A lysine on one of the target's strands sits amid four binder side chains in the starting model, two acidic and two hydrophobic. The target is a lipid/polyisoprenoid-binding YceI-like domain-containing protein from Campylobacterota, possibly just one domain of it, and the binder is a nanobody. All structures and binding effects described here are computed, and none is measured.

Target: MKKIVVTALSIASLFASECSVQNLTWTAYKTPLKLGVTGSFDKIAFTQGKQCLEGAKVTINKHSVNTKNPGRDRTLDQFFFSLLKGDIVAKILKVHEKRLDVAITLNGITKTVPFTYTKDGNLIQAKGVIDIFDFQGNKALASIAKACFDKHQGKTWNDVTLTFEIAQ

Starting nanobody: EVKLVESGGGLVQPGGSLRLSCAASGSVSDFLFIGWYRQTPGKQRDLVADIIGDDLKDYGDSVKGRFTISRDNTKNTVYLQMNSLKPEDTAVYYCYGEISIGGVYWGQGTQVTVSS

Computed backbone of the complex, before any changes:
């Protein structure tokens, strides 16, 4: 999977490694057994924050959805992402000992979402959960649920698991 | 084409107040991020404040509690109210906005000088 990373480079910094975001994924759920569907986006712009984290932000082209299934990607774009107002952004507002407070804009609505995170050497791994209804995504969720109704046994869940990694 | 034009900079005594304006040629409600950075000579631009999405405001640590960002959609203008100004607030202040990936816009900057 190719990831487009837009990074502001400084040639003057040989001792400060460039921070990057990687493995930015969402997992949505379908069927009564709550089976996961995982995807990402092909077009993501990342700006690192102070000491990599605080103030770090991403801007995501919502139409670049990629679940490694082109037919599903077209269906998701047509029946879910195209119904959302605006593109998707996130910014780390505050770094706590085991939690990040992350502003997420989805469907033109911005909420602060807690992410738990761990640090293993140069790798920070974060996980959070959103509820599409908190972003007034009822219409978009109903649309994709209807478009996939027969194939998904009639159940499309409103919670979405978000994960990302930041490499230093 | 989006243009951002700052105004309101100038010389002010420590403890004083100043209000910066950033007029946009498009709707300020369409920006994913819109706000202010500042730069002193030889340093990178630092975040002062921005508005994220519809209404979430974020501030740099050194200005929190003293500066207030706001947006007037009817005038397509973003404001930075700067109170309790200190000599270390002396910088060129830039309005910035981001509409999409690759759609980042900067103003030309306005000088703020805080000096006795």
């Amino acid at each position: 999977m190719k990831k487009i990373v837009v990074t502001a480079l400084s040639i003057a910094s040989l001792f400060a490694s460039e921070c990057s975001v990687q493995n930015l994924t969402w997992t949505a759920y379908k069927t009564p057994l709550k089976l996961g569907v995982t995807g990402s986006f092909d077009k993501i712009a990342f700006t690192q924050g102070k000491q990599c984290l605080e103030g770090a932000k991403v801007t995501i082209n919502k139409h670049s959805v990629n679940t490694k299934n082109p037919g599903r990607d077209r269906t998701l774009d047509q029946f879910f992402f195209s119904l959302l107002k605006g593109d998707i952004v996130a910014k780390i507002l505050k770094v706590h000992e085991k939690r990040l407070d992350v502003a997420i804009t989805l469907n033109g609505i911005t909420k602060t979402v807690p992410f738990t995170y761990t640090k293993d050497g140069n790798l920070i791994q974060a996980k959070g959960v959103i509820d599409i209804f908190d972003f007034q995504g009822n219409k978009a969720l109903a649309s994709i649920a209807k478009a996939c109704f027969d194939k998904h046994q009639g159940k499309t869940w409103n919670d979405v698991t978000l994960t990302f990694e930041i490499a230093q | 084409e989006v243009k951002l034009v700052e105004s309101g900079g100038g010389l002010v005594q420590p403890g004083g107040s100043l209000r910066l304006s950033c007029a946009a040629s498009g709707s300020v409600s369409d920006f994913l991020f819109i706000g202010w950075y500042r730069q002193t000579p030889g340093k990178q631009r630092d975040l002062v404040a921005d508005i994220i999405g519809d209404d979430l405001k974020d501030y740099g640590d050194s200005v929190k509690g003293r500066f207030t960002i706001s947006r007037d959609n009817t005038k397509n203008t973003v404001y930075l109210q700067m109170n309790s100004l200190k000599p270390e607030d002396t910088a060129v202040y830039y309005c910035y906005g981001e509409i999409s990936i690759g759609g980042v816009y900067w103003g030309q900057g306005t000088q703020v000088t805080v000096s006795s």

Numbering is sequential along each chain and follows no antibody scheme. The lysine is target K91, which forms salt bridges with binder D50 and D58 and lies against binder F33 and I52. Nearby, binder L56 in CDR2 covers target L93, A103 and T110. From CDR3, binder E98 pairs with target K57, and binder I101 rests on target K43 to A45 and T59 to N61.

The first trial changes D to N at position 58, and the computed outcome is strongly negative for binding relative to the starting design. Binder D58, in CDR2, pairs with target K91 and touches L93. The variant cannot be placed reliably on the target, so its contacts are unknown. Asparagine keeps the size but drops the charge, which suggests that the salt bridge matters.

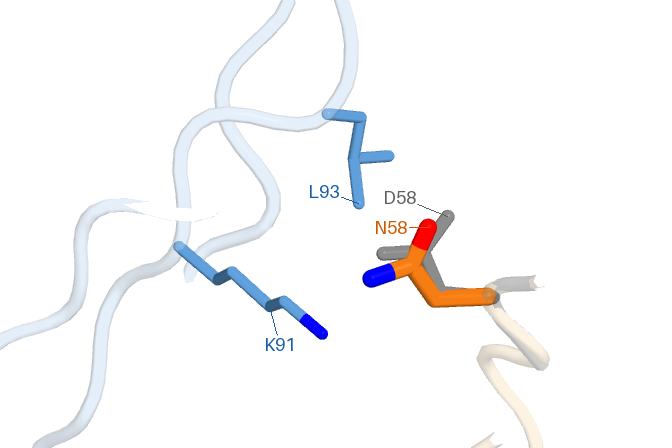
D to N at position 58, laid onto the earlier design's pose near target K91 and L93, with the old side chain gray, the new one orange and target residues blue. In every panel, a dashed line is a polar contact in that particular model; the text goes by what most predictions agree on, which may be fewer bonds.

G to Y at position 53, also in CDR2, is predicted to weaken binding greatly. The glycine only grazes target T105 and T110, whereas tyrosine settles against T105 and G108. However, binder I52 loses its backbone hydrogen bond to target T110, binder L56 leaves target A103, and binder E98 loses its salt bridge to target K57. The ring seems to gain contact by displacing its neighbours.

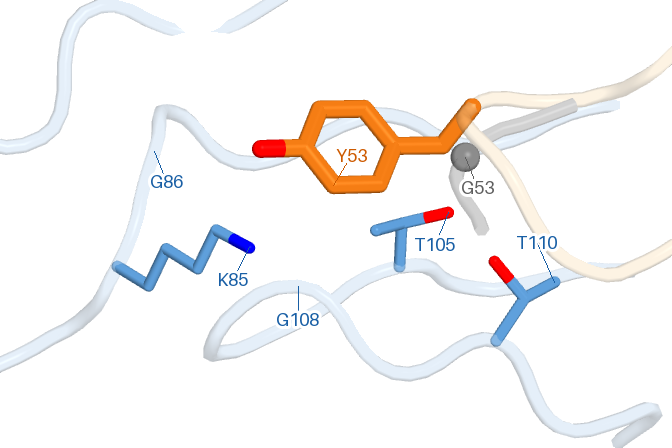
G to Y at position 53, with target T105, G108 and T110.

The next trial combines F to A at position 33, D to L at 50, I to L at 52 and L to V at 56. Predicted binding is far worse than for the best design so far, and no dependable pose emerges. The edits remove a ring and a charge beside target K91 and reshape two hydrophobic contacts, but their effects cannot be separated.

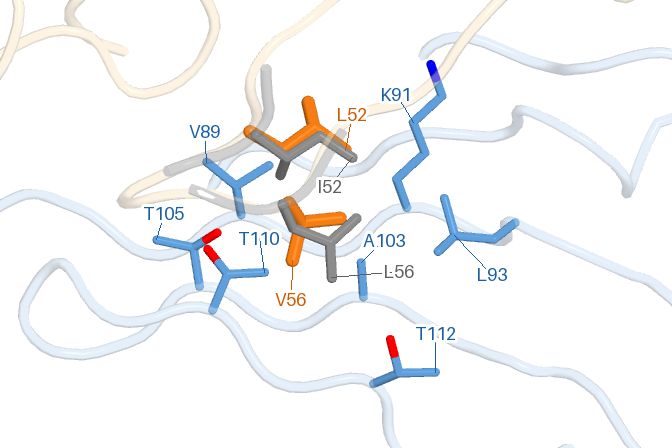
I to L at position 52 and L to V at 56, with target K91, L93, A103 and T110.

With L to F at position 56, the modelled interface binds about the same, and the edit is not kept. Phenylalanine covers the same target residues as leucine: L93, A103 and T110. Binder D54 loses its hydrogen bonds to target T110, which may offset any benefit from the larger ring.

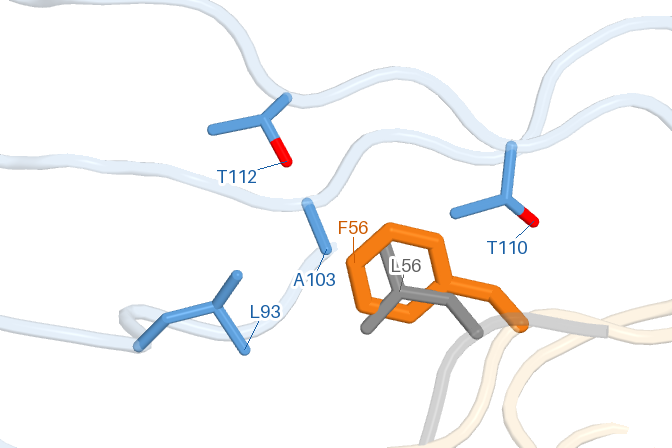
L to F at position 56, with target L93, A103 and T110.

For S to Q at position 100, in CDR3, the computed outcome is negative for binding. Both side chains make only glancing contact with target T59, so the contacts do not explain the loss.

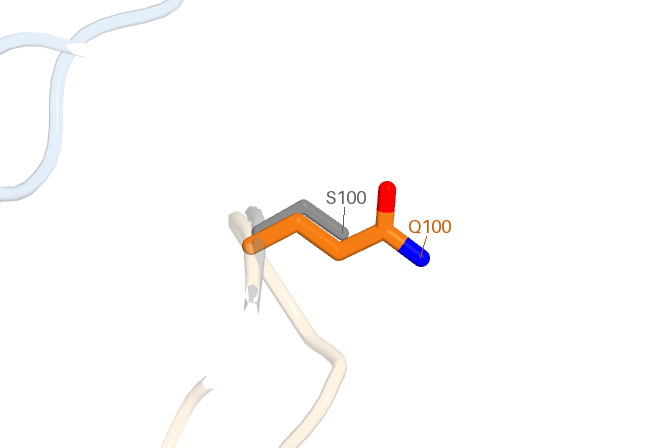
S to Q at position 100, with no target residue close enough to be drawn.

D to R at position 54 is predicted to weaken binding. This CDR2 aspartate lies against target I109 and hydrogen bonds to T110, including its backbone. Arginine merely brushes target G108 and T110, and binder I101 loses contact with target I60 and N61. A short hydrogen-bond acceptor probably suits this spot better than a long positive side chain.

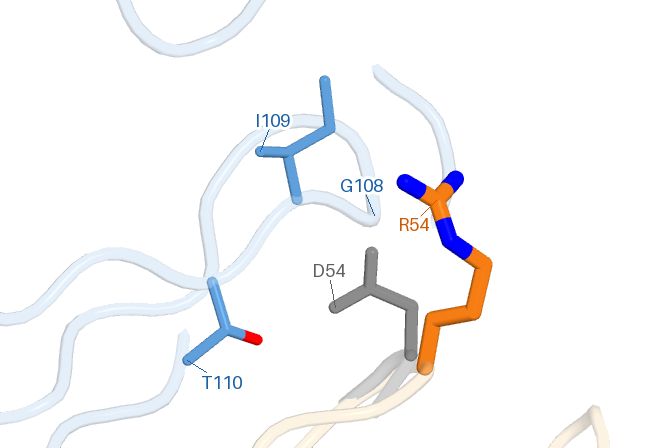
D to R at position 54, with target G108, I109 and T110.

Another trial joins G to Y at position 53, L to F at 56, Y to R at 96 and I to V at 101. Predicted binding is better than for the starting design, and all four edits go forward in the new best design so far. Binder Y53 reaches target G86, T105 and G108, F56 keeps the leucine's partners, and V101 keeps the isoleucine's except K43. In CDR3, R96 puts a positive charge near target K57, which the tyrosine hardly touched.

Elsewhere, binder L32 and F33 gain contact with target T59, and binder framework residue Y37 hydrogen bonds to target K57. The hydrogen bonds from binder I52 and D54 to target T110 disappear. This trial alone cannot assign credit to any one edit.

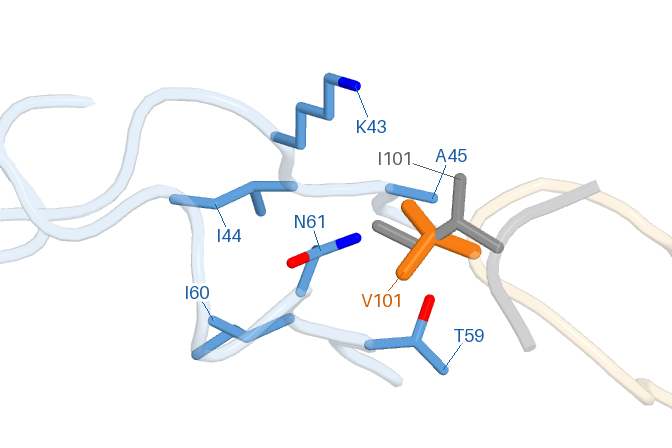
I to V at position 101, with target K43, I44, A45, T59, I60 and N61.

With D to E at position 50, I to N at 52, R to T at 96 and G to A at 102, the modelled interface binds far worse. Binder E50 keeps the salt bridges that D50 now makes to target K57 and K91. Binder N52 trades packing against target K91 for hydrogen bonds to T105 and T110, while binder T96 and A102 find no lasting partner. Binder Y53 and D54 gain contacts, but Y37 loses its bond to target K57. Less hydrophobic cover for K91 may contribute, though no edit is isolated.

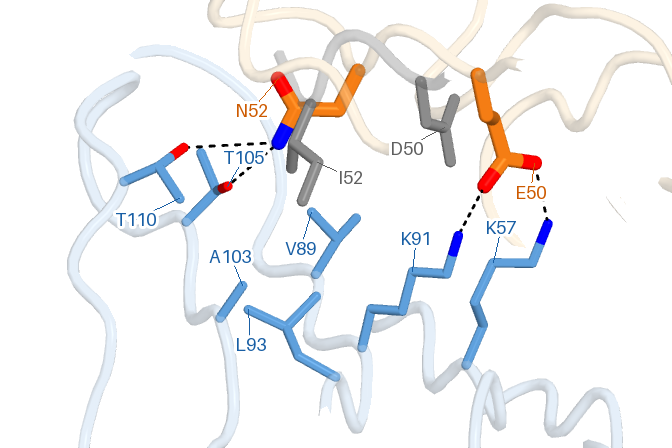
I to N at position 52 and D to E at 50, with target K57, K91, T105 and T110.

Changing F to Y at position 56 gives a computed outcome that is negative for binding. The ring stays on target L93 and T110 and adds a hydrogen bond to T112, but leaves A103. Since leucine and phenylalanine fare alike here, the patch appears to prefer a wholly nonpolar side chain.

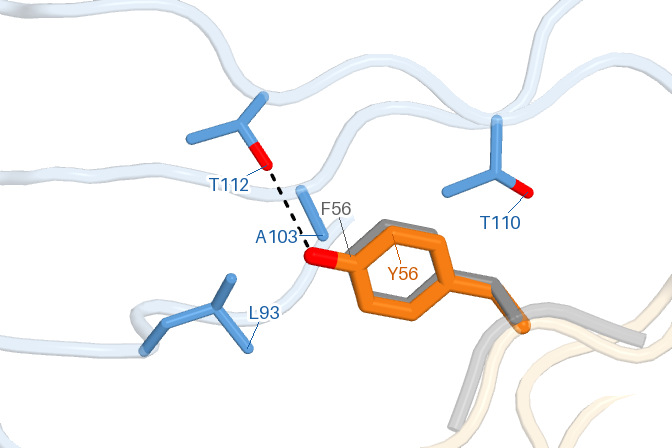
F to Y at position 56, with target L93, A103, T110 and T112.

R to Y at position 96, restoring the original residue, is predicted to weaken binding. Tyrosine replaces a like-charge approach to target K57 with a hydrogen bond, but binder D50 loses its salt bridge to that lysine. Arginine may help indirectly, by leaving K57 placed to pair with D50.

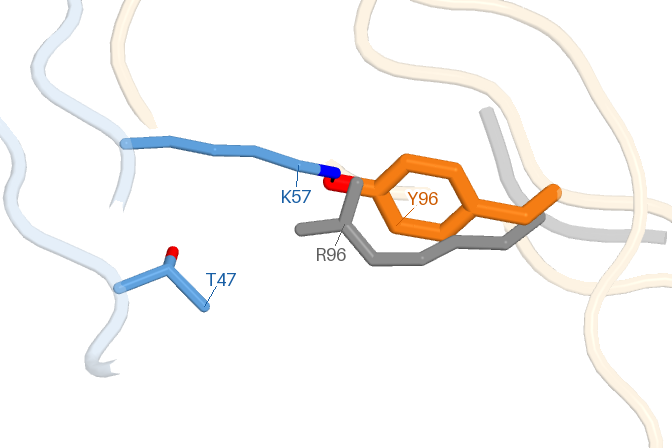
R to Y at position 96, with target T47 and K57.

After Y to T at position 53, predicted binding is far worse than for the best design so far. Threonine gives up the ring's contacts with target G86, T105 and G108 and only skims T105 and T110. Its branched side chain may constrain the loop while offering little packing in return.

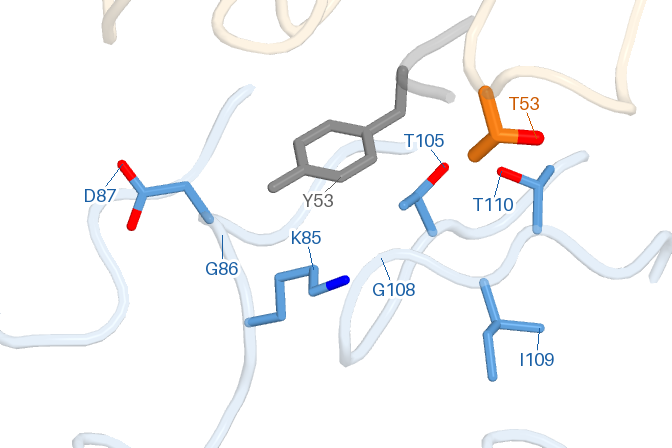
Y to T at position 53, with target G86, T105, G108 and T110.

With I to K at position 52, F to N at 56, E to I at 98 and G to N at 102, the variant is predicted to bind far worse and has no reliable pose. The set puts a positive charge where isoleucine meets target K91, removes the ring over target L93 and ends binder E98's hydrogen bond to target T59. Any of these could contribute.

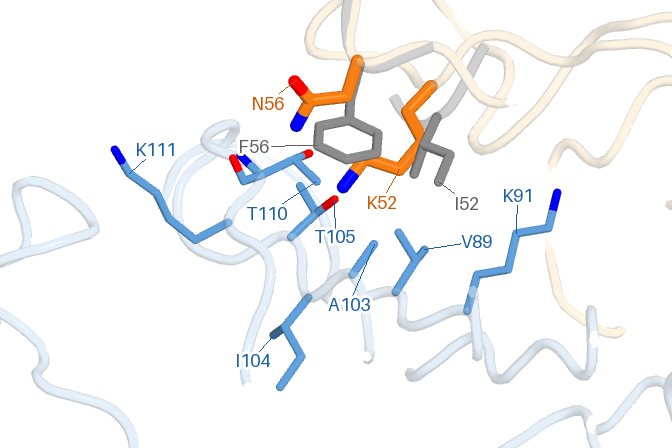
I to K at position 52 and F to N at 56, laid onto the earlier design's pose near target K91, A103 and T110.

For Y to G at position 53, the computed outcome is positive for binding, and this becomes the best design so far. Glycine makes little contact itself, but binder I52 regains its backbone hydrogen bond to target T110, binder D54 pairs with target K85, and binder L32 reaches target D87. Glycine now outperforms tyrosine in both backgrounds, probably because it lets CDR2 settle against the target. The earlier four-edit gain thus seems to have come despite the tyrosine.

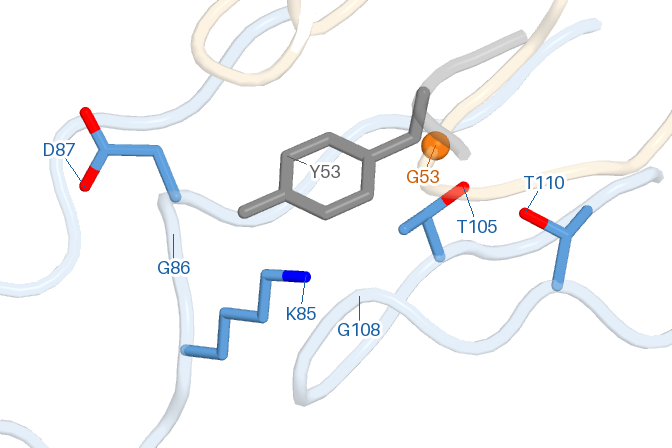
Y to G at position 53, with target K85, T105, G108 and T110.

A trial combining I to F at position 52, G to D at 53, D to A at 54 and S to E at 100 is predicted to weaken binding greatly, and its placement on the target is uncertain. It enlarges the residue against target K91, replaces the glycine and removes the acid that pairs with target K85. The individual costs are unknown.

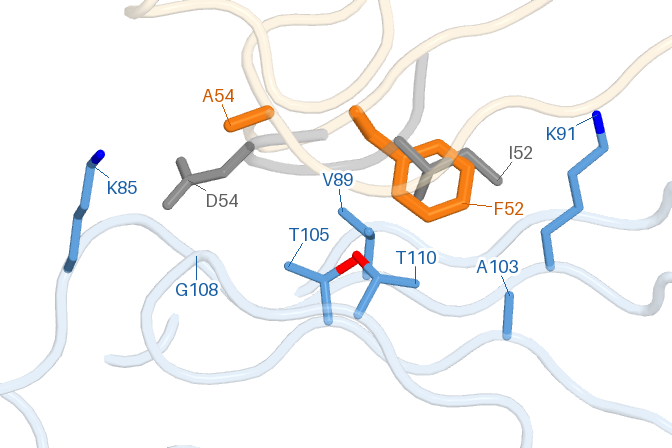
I to F at position 52 and D to A at 54, laid onto the earlier design's pose near target K85, K91 and T110.

After L to V at position 32, in CDR1, predicted binding is better than for the best design so far, and the edit is kept. Valine stays on target V89 but withdraws from D87, which now hydrogen bonds to binder S100. Binder V101 gains a backbone hydrogen bond to target T59, while binder E98 loses its bond to T59 and binder D54 leaves target G108. The shorter side chain may make room for CDR3.

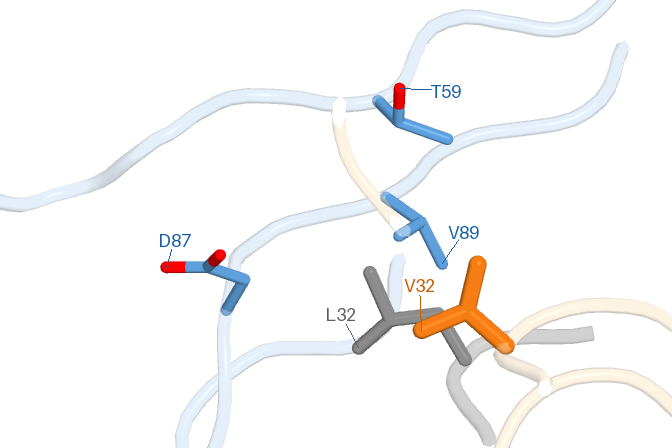
L to V at position 32, with target T59, D87 and V89.

This last variant is the best overall, with a confidently modelled interface and far better predicted binding than the start. It carries L to V at position 32, L to F at 56, Y to R at 96 and I to V at 101.

Final nanobody: EVKLVESGGGLVQPGGSLRLSCAASGSVSDFVFIGWYRQTPGKQRDLVADIIGDDFKDYGDSVKGRFTISRDNTKNTVYLQMNSLKPEDTAVYYCRGEISVGGVYWGQGTQVTVSS

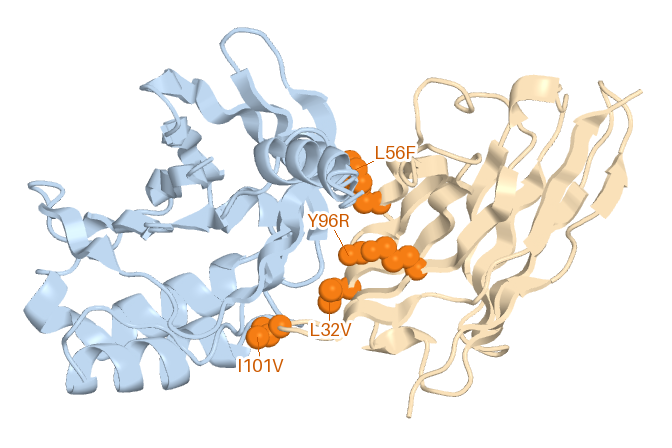
The whole final complex, with the target pale blue, the binder pale orange and side chains that differ from the start as orange spheres.

The predictions favor a binder that meets this target's lysines with acids. Binder D58 pairs with target K91, D50 with K57 and K91, and D54 with K85, while framework D46 and D61 reach target K50 and K94. Single edits support D58 and D54; the other pairings rest on modelled contacts.

Around those charges, the models favor nonpolar packing: binder F33 and I52 against target K91, leucine or phenylalanine at 56 over target L93, and valine at 32 on target V89. They prefer glycine at 53, serine at 100 and, despite its charge, arginine at 96. Binder V101 sits on target K43, I60 and N61, although that edit is never tested alone.

The predictions argue against neutralizing binder D58, reversing the charge at 54, adding a side chain at 53, lengthening 100 to glutamine, or placing tyrosine at 56 or 96. Those last two edits each add a hydrogen bond yet lower predicted binding, so a new contact is best judged by what it displaces.